Replacements in a nanobody modelled against a YpoC-like protein

The target is a YpoC-like domain-containing protein from Sporosarcina.

Target sequence: MLNYKNRDHEVLNSYWDKWLGLSDEIAAALKQKDRKVVPLMETAINNYSEMLSSFVFIEPTAVEDTSQAIEPLNGHERLLFIREKMNREFAYIQLKALYSEAQKKAVSLLARNMIKSR

Starting nanobody, numbered sequentially along the chain: QVQLQESGGGLVQAGGSLRLSCAASGSISSQAPMGWYRQAPGKQRELVAAITSSGLTRYANSVKGRFTISRDNAANTVYLQMNSLKPEDTAVYYCNVFEYSVDLGFQNYWGQGTQVTVSS

Here is the predicted structure of the unmutated complex.
Amino acid sequence: MLNYKNRDHEVLNSYWDKWLGLSDEIAAALKQKDRKVVPLMETAINNYSEMLSSFVFIEPTAVEDTSQAIEPLNGHERLLFIREKMNREFAYIQLKALYSEAQKKAVSLLARNMIKSR
Amino acid sequence: QVQLQESGGGLVQAGGSLRLSCAASGSISSQAPMGWYRQAPGKQRELVAAITSSGLTRYANSVKGRFTISRDNAANTVYLQMNSLKPEDTAVYYCNVFEYSVDLGFQNYWGQGTQVTVSS
């Protein structure tokens, strides 16, 4: 039982570390006006979506509707706007915000599961 | 539109084995987690096992060591190998896909269910 929480933190850190690497590359590409910013942003958006999907099974015990465990407030609407403006610094800043908010919610979710799981 | 087709259920004696399969068709991400739930008569549907595209697995405590979930990402197919079956495992088993897509947000898909009956 308790060992699943270490694995869950490792999975979260994998998505987060990939984001940190992509974030550095995106910032550099934006500064240099490099066209690779768009494929880098696409990769970061896909990594974000996979992160959200991967934590759905931690809580609740039944997935009977479209509720989300770690999606930020208005997250889907915000993500649609980000995708429409992937070559802009504004979109990068907004994607950074989504990642930070989702990561915080994921940490909180994992902490709650430690308390409940005994 | 997403469709899930379960197979492999049936009647088996206690101690026996069954292998469930669920193929997903339609427009789903190969990255979507897939899982198996079950619902016994008079009980709520409960998670049995789930697997992510990267191979991370979760199991209900009641099935750990007896059941193994696996997937074929290229085929969008999830499997549940059920060994050492007990009468308590008798239930309708449902395949589930729960994915986040950029276009649609969270989407939750269920199969029709397949009956597993374990006789003592």

All structures and outcomes here come from computer prediction, and none is measured experimentally.

The first step is Tyr100→Ser in the binder's CDR3. The tyrosine packs against target Ser49, Leu52, Glu71 and Leu79 and hydrogen-bonds to Ser53 and Glu71. Predicted affinity falls sharply, and the starting design remains the baseline. No reliable pose emerges, probably because serine is too small to span this site.

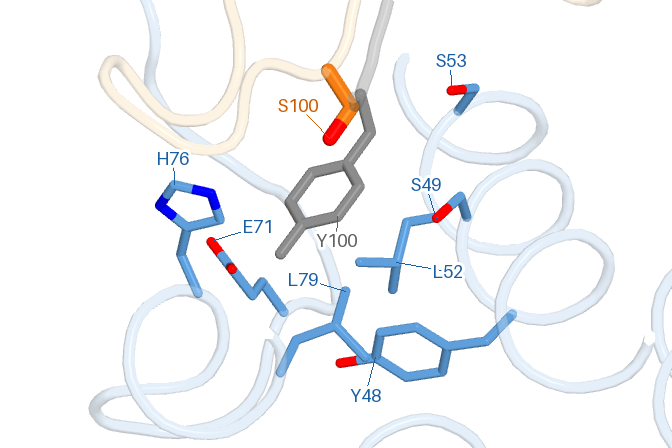
Tyr100→Ser near target Leu52, Glu71 and Leu79, with the old side chain gray, the new one orange and target residues blue. Throughout, dashed lines are the polar contacts of just the one model drawn; some don't hold up in repeat predictions, and the text doesn't count them.

Arg58→Tyr replaces a CDR2 residue that forms a salt bridge with target Asp8 and lies against Phe57 and Ile58. Computed binding is essentially unchanged, so arginine stays. Tyrosine only grazes target Ile58 and Pro60, suggesting that the salt bridge is dispensable.

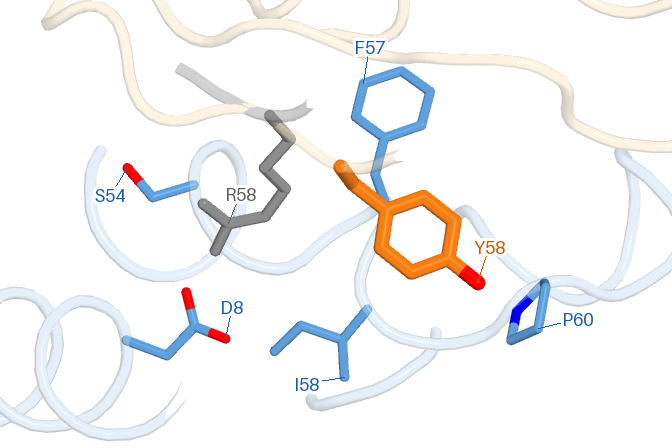
Arg58→Tyr beside target Asp8, Phe57, Ile58 and Pro60.

Tyr100→Lys returns to the ring lying against target Leu52 and Leu79. The predicted loss is large, and the baseline stands. The model again cannot place the binder reliably. Lysine could in principle pair with target Glu71, but a flexible charged chain seems a poor substitute for a flat ring between leucines.

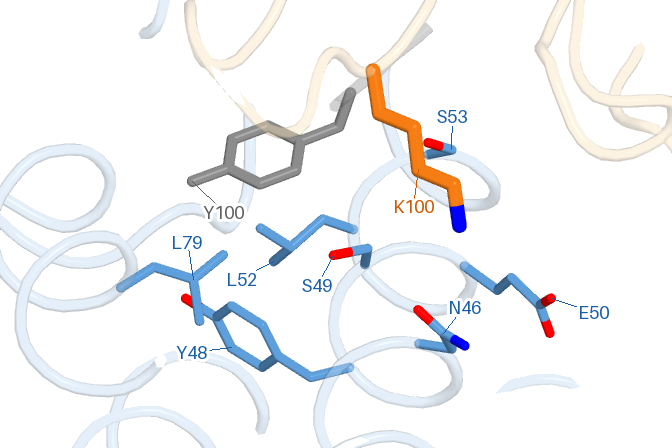
Tyr100→Lys near target Ser49, Leu52 and Leu79.

The next step combines Ser53→Arg in CDR2 with Glu99→Gln in CDR3. The serine hydrogen-bonds to target Glu50, while the glutamate just brushes target Ser53. The pair is expected to enhance affinity and becomes the baseline. Arg53 has no consistent contact, Gln99 remains peripheral, and binder Arg58 gains packing on target Tyr4. A more positive binder may suit the nearby acidic residues, but neither replacement can be credited alone.

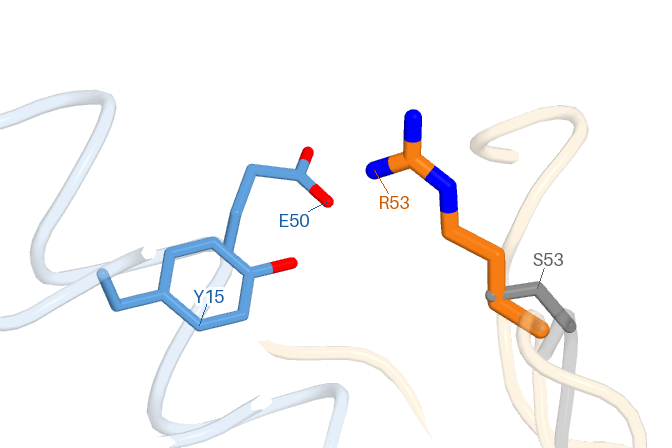
Ser53→Arg with target Tyr15 and Glu50.

Ser101→Thr alters a CDR3 residue at the fringe of target His76. Predicted affinity holds level, and the replacement is not kept. Threonine makes the same marginal contact, so its extra methyl group apparently has little to engage.

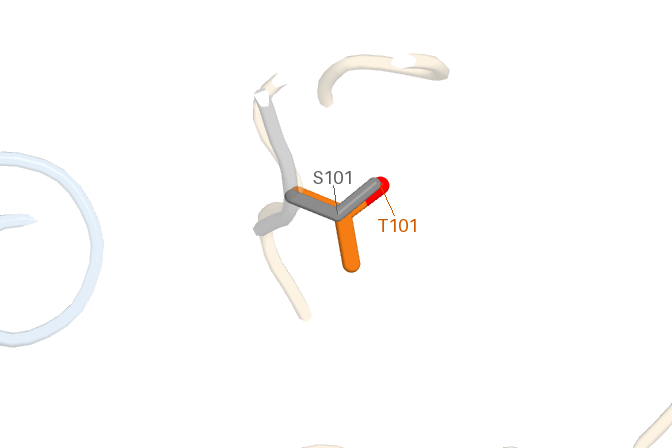
Ser101→Thr, with no target residue close enough to be drawn.

Val102→Tyr and Leu104→Pro are made together in CDR3. The valine packs on target Leu79 and Arg83 and forms a backbone hydrogen bond to His76, which the leucine only skims. Computed binding goes down steeply, and both are discarded. Tyr102 contacts target Leu80 and Arg83, and both new residues bond to His76 through their backbones. However, binder Asp103 loses its salt bridge to Arg83 and binder Gly105 its bond to His76, suggesting a distorted loop.

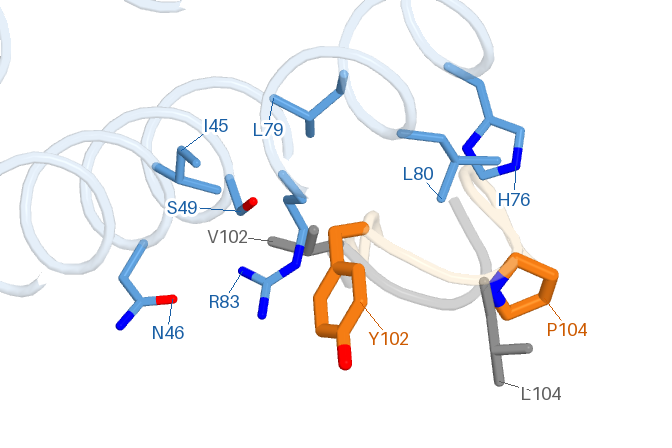
Val102→Tyr and Leu104→Pro near target His76, Leu79, Leu80 and Arg83.

Gln31→Gly removes a CDR1 side chain with no stable target contact. The result is a predicted gain, and this variant becomes the baseline. Glycine sits lightly against target Glu50, Ser53 and Ser54, while new hydrogen bonds join binder Ser29 to target Glu50 and binder Ser54 to target Asp8. Removing bulk may let the neighboring residues settle against the target helices.

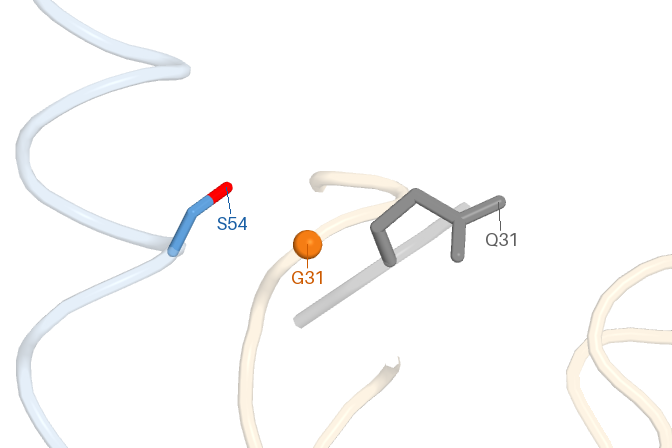
Gln31→Gly beside target Ser54.

Val102→Tyr is next made alone, where valine now packs on target Ile45, Leu79 and Arg83. It is expected to reduce affinity, so valine stays. Tyrosine keeps the backbone bond to target His76 but loses Ile45, and the salt bridge from binder Asp103 to Arg83 again disappears. The larger ring probably disturbs that neighboring charge pair.

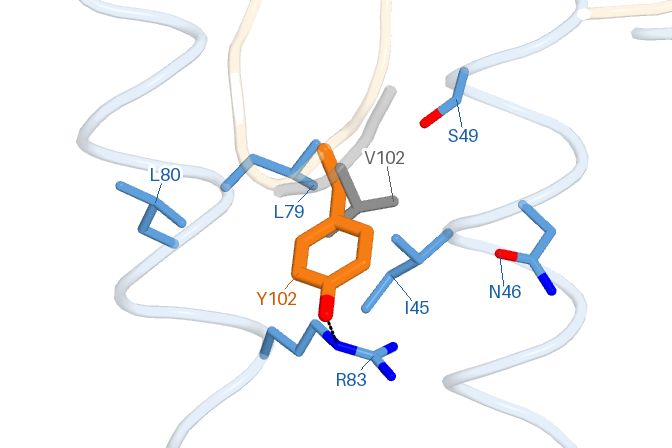
Val102→Tyr near target Ile45, Leu79 and Arg83.

Ser54→Gln is paired with Tyr100→Lys. The CDR2 serine hydrogen-bonds to target Arg7 and Asp8, and the tyrosine still lies against Leu52, Glu71 and Leu79. Predicted affinity drops far below the baseline, which is retained. No dependable pose results. Lys100 had this effect alone earlier, so little can be learned about Gln54.

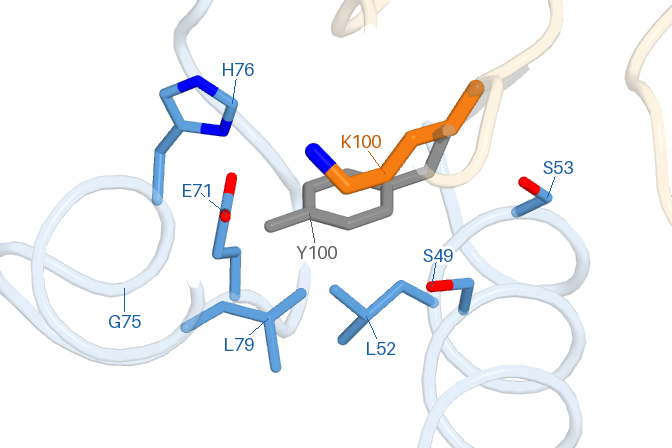
Tyr100→Lys near target Leu52, Glu71, His76 and Leu79.

Gly31→Leu adds a side chain where CDR1 lightly meets target Glu50, Ser53 and Ser54. A large predicted loss follows, and glycine is kept. Leucine packs on Glu50, but binder Ser29 loses its hydrogen bond to that residue. As with the original glutamine, bulk here seems to obstruct a close polar fit.

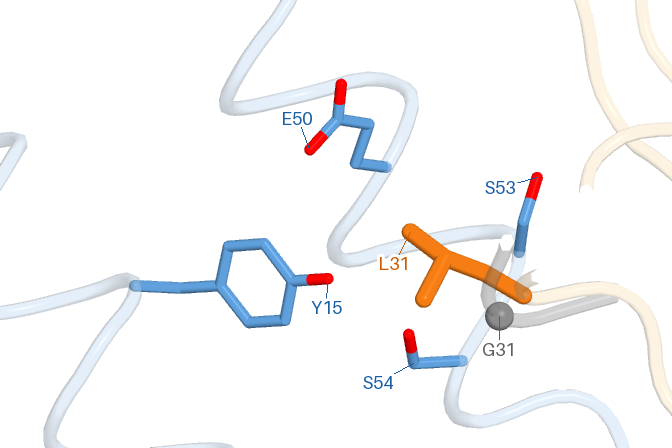
Gly31→Leu near target Tyr15, Glu50, Ser53 and Ser54.

Leu56→Phe enlarges a CDR2 residue resting on target Tyr4 and Phe57. Computed binding goes down, leaving the baseline in place. Phenylalanine packs on target Arg7 instead, and binder Ser54 loses its backbone bond to that arginine. The rigid ring may not fit where leucine does.

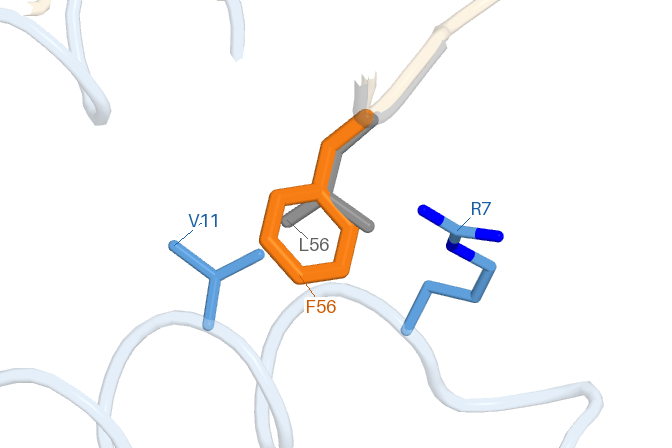
Leu56→Phe beside target Arg7 and Val11.

Phe98→Pro replaces a CDR3 ring that contacts Val56 and Glu64 in a target loop. Predicted affinity rises substantially, and the variant becomes the baseline. The pose shifts, with proline against target Val56 and Phe57. Binder Pro33 gains target Ser54, binder Thr52 gains Ile58, and framework Leu47 forms a backbone-to-backbone hydrogen bond with target Ala62. A compact, rigid residue probably lets the target loop nestle against the nanobody.

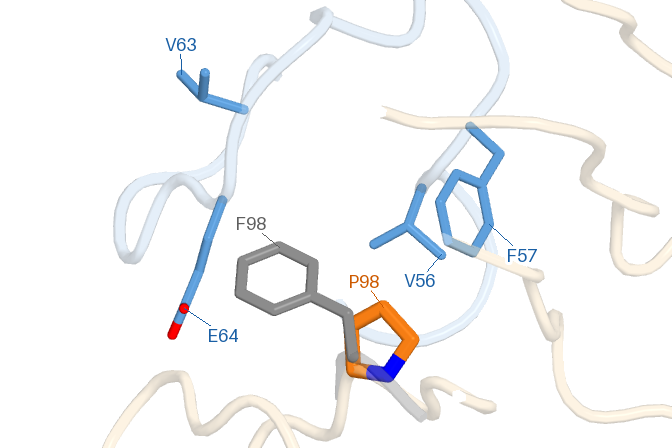
Phe98→Pro near target Val56, Phe57, Val63 and Glu64.

Gly105→Glu changes a CDR3 residue whose backbone hydrogen-bonds to target His76. This is expected to reduce affinity greatly and is not adopted. Glutamate packs on His76 without the bond, the pose moves, and binder Leu47 parts from target Ala62. The loop may need glycine's small size or backbone freedom.

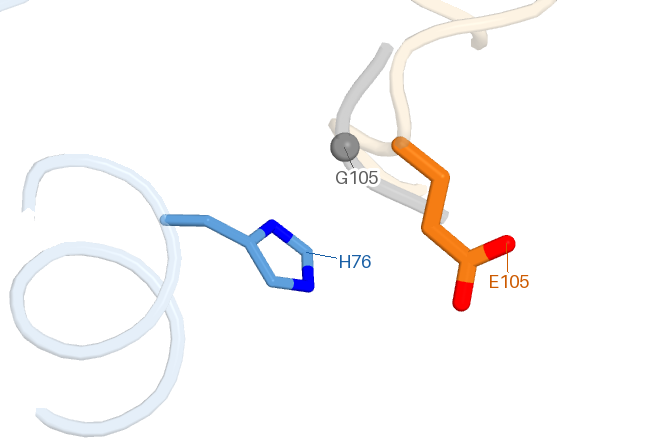
Gly105→Glu beside target His76.

Ser54→Gly trims the binder serine that packs on and hydrogen-bonds to target Arg7 and Asp8. Computed binding scarcely moves, and serine is retained. Glycine bonds to Asp8 through its backbone and binder Thr52 adds another bond to it, plausibly compensating for the missing hydroxyl.

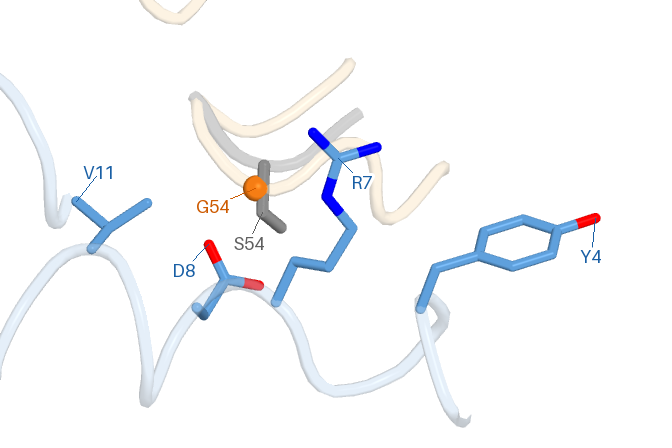
Ser54→Gly near target Tyr4, Arg7, Asp8 and Val11.

Pro33→Gln replaces a CDR1 residue seated on target Ser54, Val56 and Phe57. Predicted affinity falls markedly, so proline stays. Glutamine retains only Phe57, binder Ala50 and Thr52 lose that ring, and the backbone bond to target Ala62 disappears. A longer polar chain appears to disrupt this largely hydrophobic cluster.

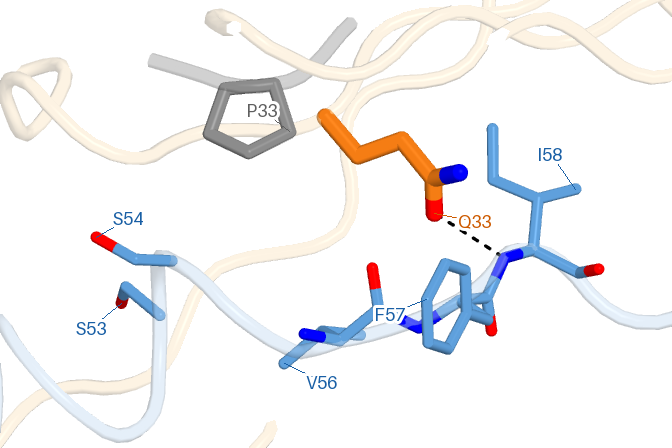
Pro33→Gln near target Ser54, Val56 and Phe57.

Ser54→Arg and Ser101→Arg are introduced together. The first serine engages target Arg7 and Asp8, and the second lightly touches Ser49 and His76. The pair brings a large predicted loss and is set aside. Arg54 turns to target Ser14 and Tyr15, Arg101 stays marginal, and binder Ser29 and Pro33 lose contacts. Arginine may be too large for the site by target Arg7, although the two effects cannot be separated.

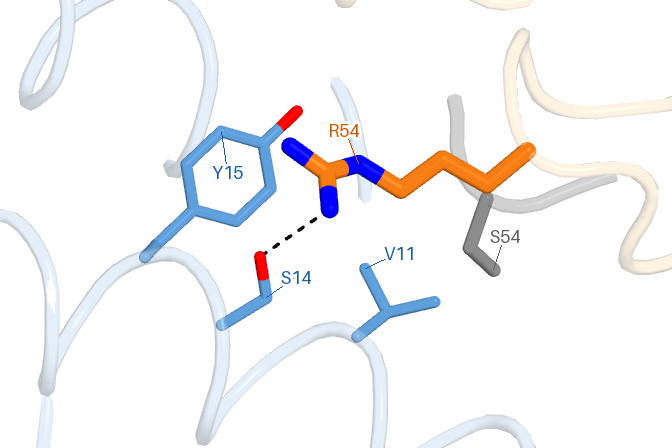
Ser54→Arg near target Val11, Ser14 and Tyr15.

Pro98→Phe and Gln99→Glu restore two starting residues. The proline packs on target Val56 and Phe57, and the glutamine skims Ser53. Computed binding goes down sharply, and the baseline is unchanged. The restored residues touch the same partners, but the bonds from binder Leu47 to target Ala62 and binder Ser29 to target Glu50 vanish. This agrees with the earlier isolated effect of Pro98, while the share due to Glu99 remains unknown.

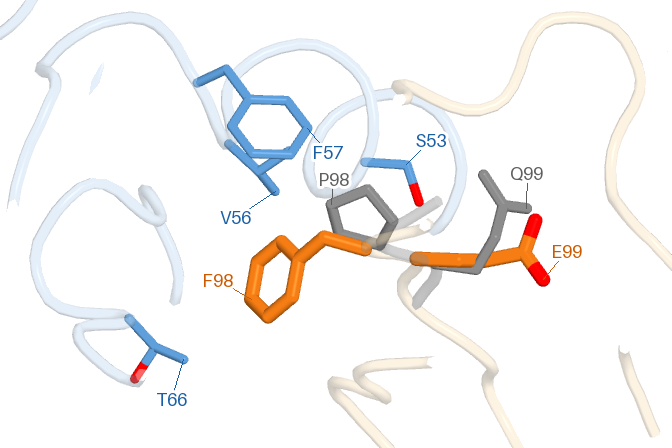
Pro98→Phe and Gln99→Glu near target Ser53, Val56, Phe57 and Thr66.

The best design overall carries Gln31→Gly, Ser53→Arg, Phe98→Pro and Glu99→Gln, with a confidently modelled interface and a large predicted gain over the start. In this model, Arg53 forms a salt bridge with target Glu50.

Final sequence: QVQLQESGGGLVQAGGSLRLSCAASGSISSGAPMGWYRQAPGKQRELVAAITRSGLTRYANSVKGRFTISRDNAANTVYLQMNSLKPEDTAVYYCNVPQYSVDLGFQNYWGQGTQVTVSS

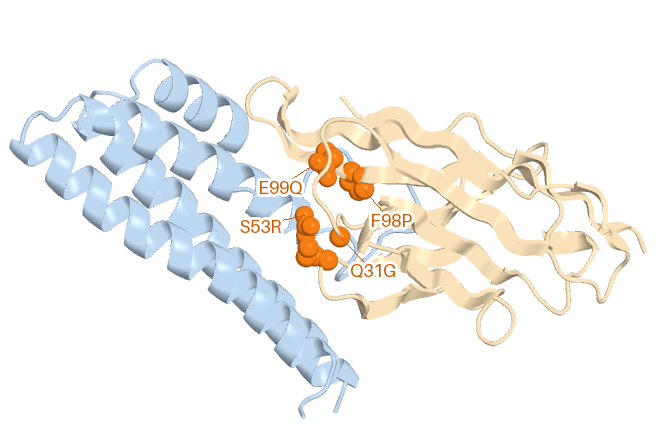
The final complex, with the target pale blue, the binder pale orange and side chains that differ from the start as orange spheres.

For this target, the predictions favor tyrosine at binder position 100, where the ring covers target Leu52 and Leu79 and the residue hydrogen-bonds to Ser53 and Glu71. They also favor compact prolines at binder 33 and 98 against target Val56 and Phe57. Small hydrophobic Val102 and flexible Gly105 appear to preserve the CDR3 bonds to target His76 and Arg83. Glycine suits binder 31 beside target Glu50, serine or glycine suits 54 beside Asp8, and leucine suits 56. Arg53 and Gln99 are supported as a pair, while binder 58 tolerates tyrosine and 101 tolerates threonine. The predictions argue against serine or lysine at binder 100, glutamine at 33, glutamate at 105, leucine at 31 and aromatic rings at 56, 98 or 102.